Target: putative colanic acid biosynthesis acetyltransferase WcaF, from Pseudomonadota.

Target sequence: MLKRFGAQIHPTAIVRGSVRIWWPGNLVMGQHASMGPGVLCYNVANVTLGDFSIVSQRAHLCTGTHDVDDEDFPLVSLPITIQANAWIAAEAFVGPGVAVGEGAVLGARAVAARTLLPWTIYVGNPAKPVRLRHAAGTV

Starting minibinder sequence: SYYYAEKDDDGNVEASLYDEDYGYSVSFYFNEDFDPDDFEAGFDDDLDRYYARMGDDAFYFRRQ

All structures and binding outcomes below were predicted computationally, and none was measured experimentally.

## Design 1

Introducing Val26Tyr into the starting binder gave looser predicted binding. Val26, on the binder's third strand, had only grazed target Val15, Arg16, Val19 and Ile21. With tyrosine, the complex could not be modelled reliably, perhaps because the ring did not fit between the chains. The starting design remained the current lead.

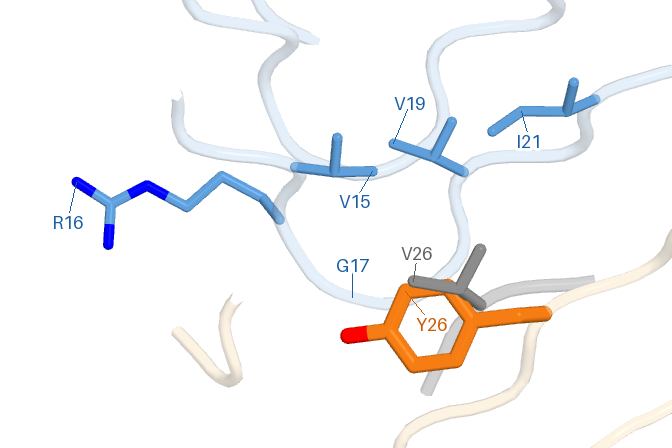
Val26Tyr near target Val15, Arg16, Gly17, Val19 and Ile21, with the old side chain gray, the new one orange and target residues blue. Each close-up shows one of several predicted models, with close polar atoms joined by dashes; the discussion ignores those that don't recur across predictions.

## Design 2

Val26Ala with Tyr29Phe amounted to a neutral change in predicted binding. Ala26 brushed target Ser18 and Val19. Phe29, on the same strand, still lay against target Arg20 and Trp22 and kept the backbone hydrogen bond to Ile21, but lacked tyrosine's hydrogen bond to Arg20 and backbone bond to Trp23. Both substitutions seemed tolerable, although opposing effects could have cancelled. Neither was kept.

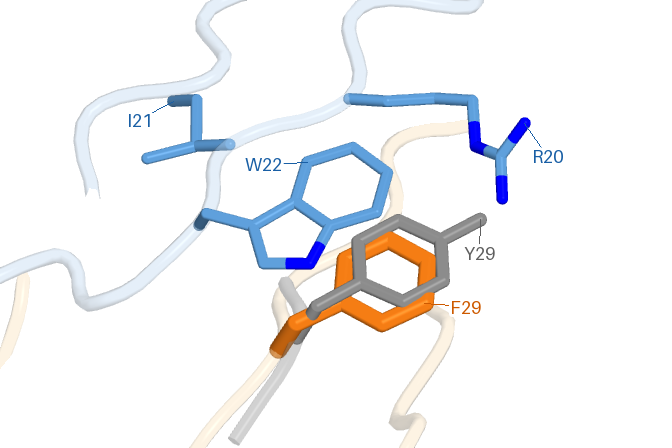
Tyr29Phe beside target Arg20, Ile21 and Trp22.

## Design 3

The Val26Phe mutation hurt predicted binding severely and was discarded. The light contacts of valine gave way to a complex with no dependable placement. Phenylalanine lacks tyrosine's hydroxyl, so aromatic bulk was a likelier problem at this position than polarity.

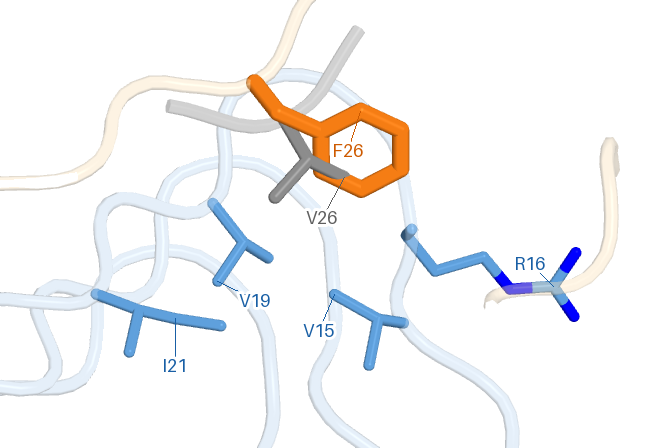
Val26Phe near target Val15, Arg16, Val19 and Ile21.

## Design 4

As for Phe28Ala, this binder was predicted to hold the target far more loosely than the current lead. Phe28, on the third strand, had rested against target Ile21 and Pro24. Cutting it to a methyl group presumably left this hydrophobic patch uncovered, and the binding geometry became uncertain. Phenylalanine was retained.

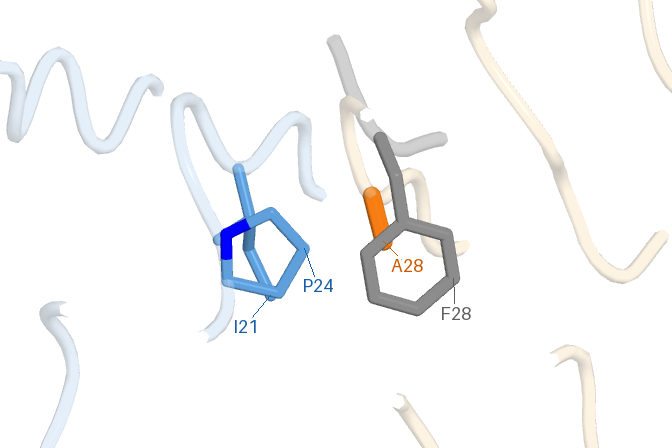
Phe28Ala, with the variant laid onto the earlier design's pose, beside target Ile21 and Pro24.

## Design 5

With Phe28Leu in place, the target was modelled as less well engaged than by the current lead. Again no reliable arrangement emerged. The penalty was smaller than with alanine, suggesting that leucine supplied some of the necessary hydrophobic volume but could not replace the flat ring against target Ile21 and Pro24. The mutation was dropped.

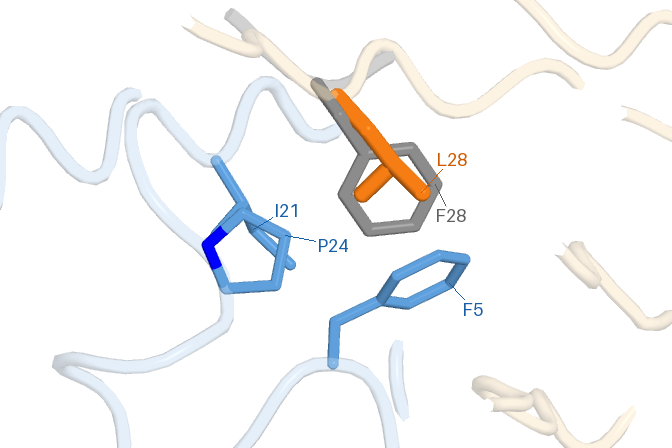
Phe28Leu near target Phe5, Ile21 and Pro24.

## Design 6

Introducing Asn31Pro gave tighter predicted binding. Both residues, in the loop after the binder's third strand, touched target Trp23. Elsewhere, binder Tyr29 gained a backbone hydrogen bond with target Trp22, and binder Asp57 formed a salt bridge with target Arg4. Proline restricts the backbone and offers a nonpolar ring, so it may have steadied the loop against the tryptophan. This design became the current lead.

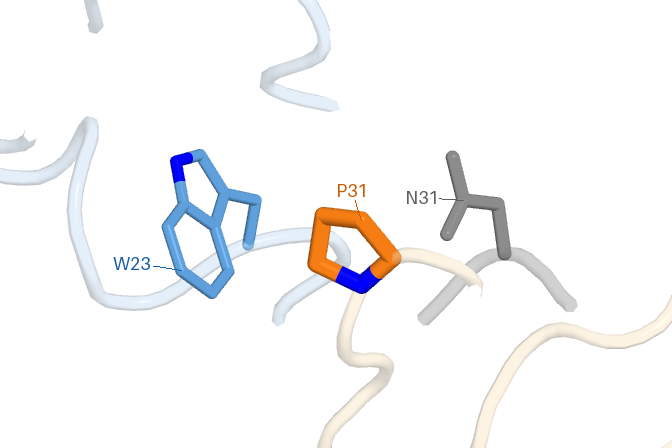
Asn31Pro beside target Trp23.

## Design 7

Tyr29Ile with Phe43Tyr was a predicted upgrade to binding. Ile29 preserved the backbone hydrogen bonds to target Ile21 and Trp22 and the side-chain contact with Trp22. Position 43, on the fourth strand, had no consistent target contact before or after, and the salt bridge from binder Asp57 to target Arg4 disappeared. The contacts did not explain the gain. Isoleucine's preference for strands might have helped, but the mutations were not tested separately. Both were carried forward.

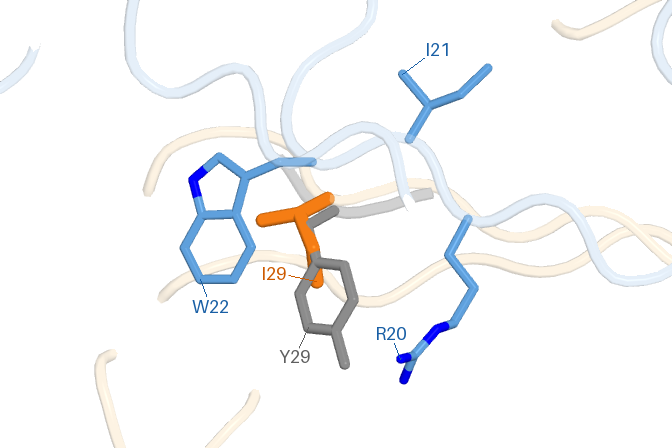
Tyr29Ile beside target Arg20, Ile21 and Trp22.

## Design 8

The Ser25Leu mutation greatly weakened predicted binding. Ser25, on the third strand, had paired with target Ser18 through a backbone hydrogen bond, whereas the leucine variant could not be placed with confidence. Leucine has the same backbone groups, so its larger, nonpolar side chain probably interfered with the close approach of the chains. Serine stayed.

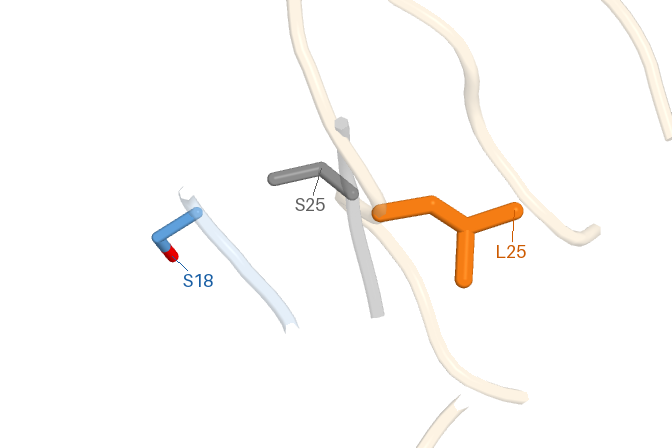
Ser25Leu beside target Ser18.

## Design 9

In the case of Phe30Met, predicted binding was looser than for the current lead. Phe30, on the third strand, had reached target Phe5, Trp23 and Pro24, while methionine reached only Pro24. Binder Phe59 also lost target Gly6. Gains elsewhere, including a salt bridge from binder Glu14 to target Arg20, did not compensate. A broad ring appeared to suit this aromatic cluster better than a flexible chain, and Phe30 was kept.

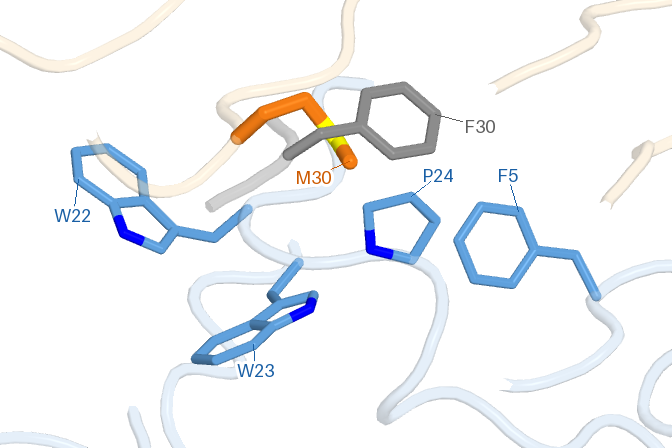
Phe30Met near target Phe5, Trp22, Trp23 and Pro24.

## Design 10

With Ser27Thr in place, the target was predicted to be better engaged than by the current lead. Threonine maintained the third strand's backbone hydrogen bonds to target Val19 and Ile21 and added contact with Arg20. Binder Glu14 also formed a salt bridge with that arginine, and binder Arg62 met target Ile14. The extra methyl group plausibly supported the arginine's aliphatic stem, while threonine's branching favored the strand conformation. This design became the current lead.

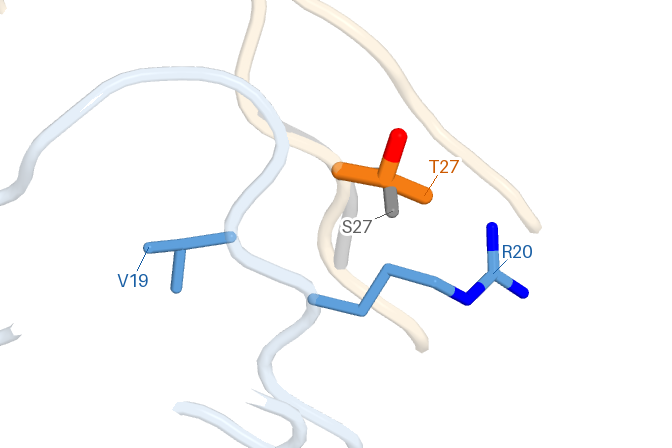
Ser27Thr beside target Val19 and Arg20.

## Design 11

Introducing Val26Leu and Phe28Val together gave far looser predicted binding. Position 26 shifted its contact from target Val15 to Val19, and position 28 kept Pro24 but lost Ile21. Binder Ser25 gained a hydrogen bond to target Ser18, but binder Arg62 lost its backbone bonds to target Ala13 and Val15. Either mutation could have been responsible, since enlarging residue 26 and shrinking residue 28 had each been unfavorable earlier. Neither was adopted.

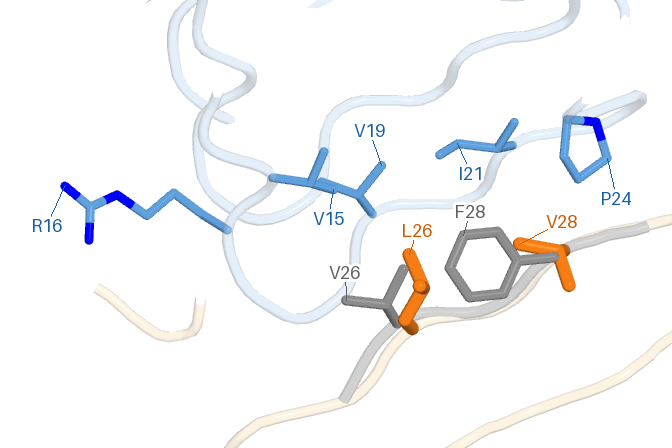
Val26Leu and Phe28Val near target Val15, Arg16, Val19, Ile21 and Pro24.

## Design 12

Ala58Met was a predicted downgrade to binding and was set aside. Ala58, on the sixth strand, had lightly touched target Phe5 and Gly6. Methionine only grazed target Lys3, although binder Met54 gained contact with target Pro24. The longer side chain found no substantial surface to cover, but these small differences did not clearly explain the decline.

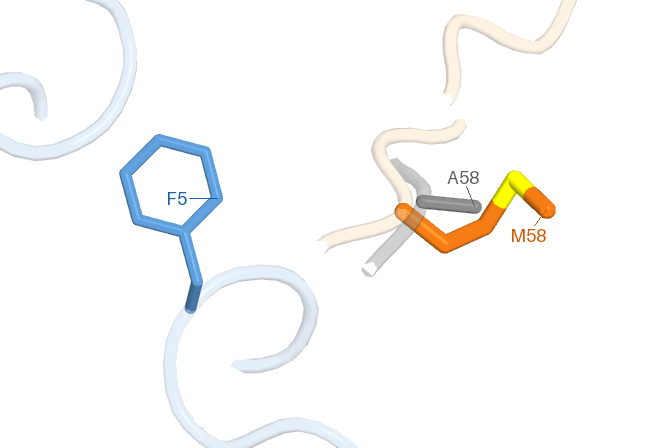
Ala58Met near target Phe5.

## Design 13

The Phe28Trp mutation hurt predicted binding badly and was rejected. Tryptophan still met target Ile21 and Pro24, but binder Ile29 lost its backbone hydrogen bond to target Trp22, and binder Phe30 and Phe34 lost target Trp23. The larger ring may have displaced the neighboring segment. Together with the smaller replacements, this suggested a site closely matched to phenylalanine.

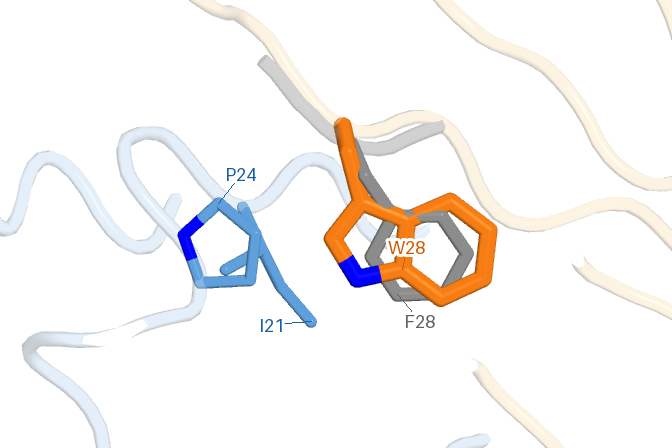
Phe28Trp beside target Ile21 and Pro24.

## Design 14

As for Tyr24Asn, the binder was expected to hold the target much more loosely. Tyr24, on the third strand, had hydrogen-bonded to the backbone of target Val15 and lain along Arg16 and Gly17. Asparagine merely brushed Gly17, apparently lacking the reach and surface for either role. The contacts to target Trp22 and Trp23 lost in design 13 were lost here too, despite new contacts with target Ser18 and Phe5. Tyrosine was retained.

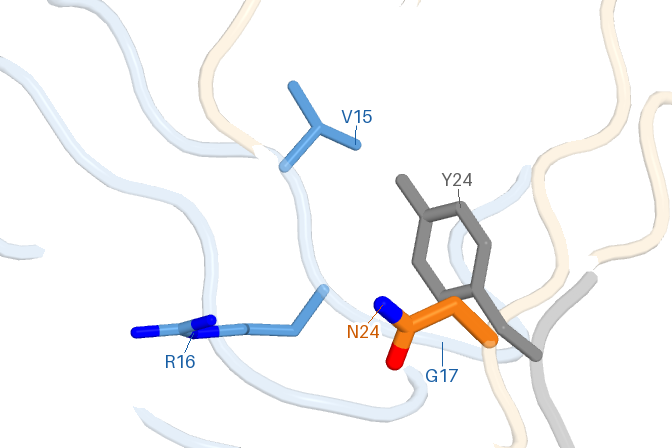
Tyr24Asn near target Val15, Arg16 and Gly17.

## Design 15

With Ala52Val in place, modelled engagement of the target was better than for the current lead. Ala52, on the fifth strand, had grazed target Phe5, whereas valine made no persistent target contact. Binder Pro31 now met Phe5, and binder Asp33 formed a salt bridge with target Lys3. The effect was probably indirect, perhaps through firmer packing within the binder. The same Trp22 and Trp23 contacts vanished as in designs 13 and 14, so their loss alone was unlikely to explain those outcomes. Val52 was carried forward.

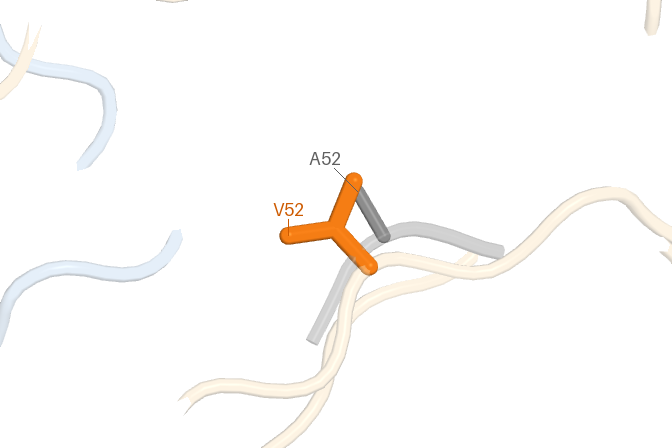
Ala52Val, with no target residue close enough to be drawn.

## Design 16

Introducing Pro31Ala loosened predicted binding sharply. Alanine kept the contact with target Trp23 but lost Phe5, which binder Asp57 and Phe59 touched instead. Binder Asp33 lost its salt bridge with target Lys3, and binder Val26 lost target Val15. Since both asparagine and alanine fared worse, proline's ring and constrained backbone seemed to matter in this loop. Proline stayed.

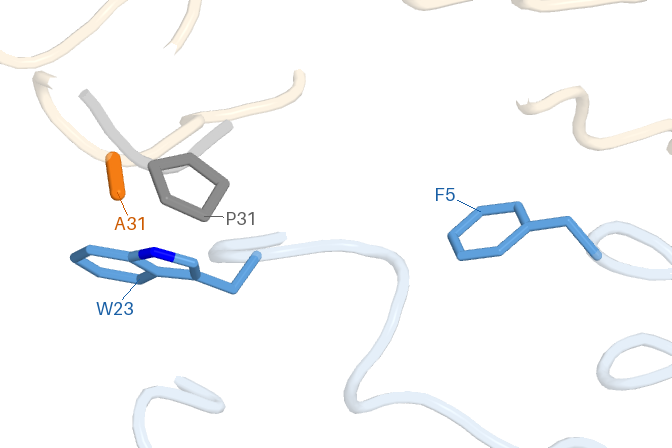
Pro31Ala beside target Phe5 and Trp23.

## Design 17

Arg62Val was a large predicted downgrade to binding and was not kept. Arg62, in the binder's C-terminal loop, had rested on target Thr12 and made a backbone hydrogen bond with Val15. Valine did neither and only skimmed Ile14. Binder Pro31, Asp33 and Phe59 also lost contacts with target Phe5, Lys3 and Gly6, respectively. The long arginine side chain may have helped secure this edge of the interface and thereby orient the rest.

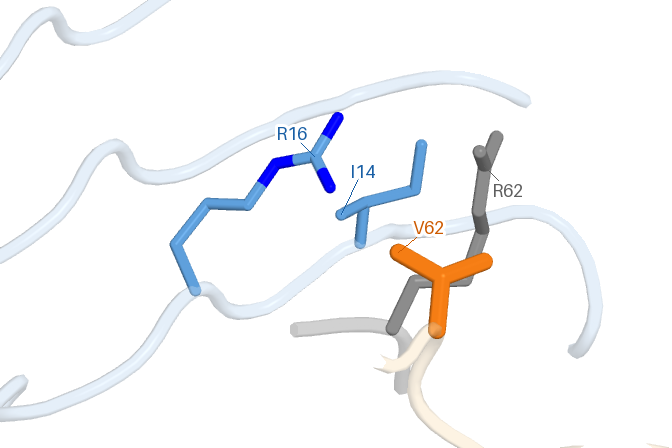
Arg62Val, with the old binder laid onto the new pose, near target Ile14 and Arg16.

## Design 18

The Glu14Asp mutation strongly impaired predicted binding and was discarded. Both residues, on the binder's second strand, formed a salt bridge with target Arg20. However, binder Pro31 and Asp33 lost target Phe5, and the Asp33 salt bridge to target Lys3 broke. Binder Asp57 and Phe59 met Phe5 instead, and binder Arg62 gained a backbone bond to target Ala13. The shorter side chain may have reached Arg20 only by shifting the binder, so conserving charge was insufficient.

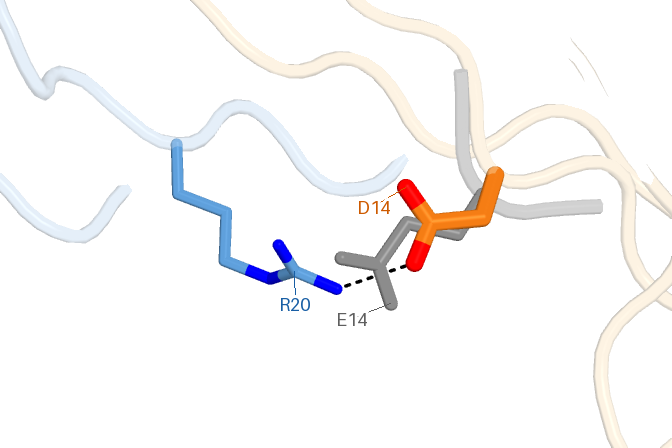
Glu14Asp beside target Arg20.

## Final design and preferences of the target

Design 15 was the best overall, combining Ser27Thr, Tyr29Ile, Asn31Pro, Phe43Tyr and Ala52Val. Its interface was modelled with confidence, and its predicted binding was far better than that of the starting design.

Final sequence: SYYYAEKDDDGNVEASLYDEDYGYSVTFIFPEDFDPDDFEAGYDDDLDRYYVRMGDDAFYFRRQ

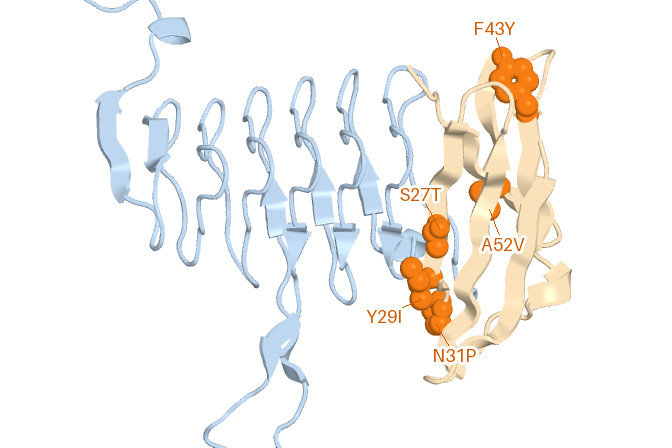
The whole final complex, with the target pale blue, the binder pale orange and side chains that differ from the start shown as orange spheres.

The predictions favored a binder strand paired backbone to backbone with the target from Ser18 to Trp23, through binder residues 25, 27 and 29. Along this strand they preferred small side chains at 25 and 26, threonine at 27 against target Arg20, and phenylalanines at 28 and 30 over target Ile21, Pro24 and Phe5. Position 29 accommodated isoleucine or an aromatic ring against target Trp22.

Around the strand, the favored binder residues were Tyr24 and Arg62 near target Val15, Glu14 opposite target Arg20, Pro31 against target Phe5 and Trp23, and Val52 away from direct contact. Binder Asp33, Phe34, Arg49, Met54, Phe59 and Phe61 also contacted the target but were never varied. The predictions argued against added bulk at 25, 26 or 58, a larger or smaller residue at 28, methionine at 30, loss of proline at 31, and shorter side chains at 14, 24 or 62.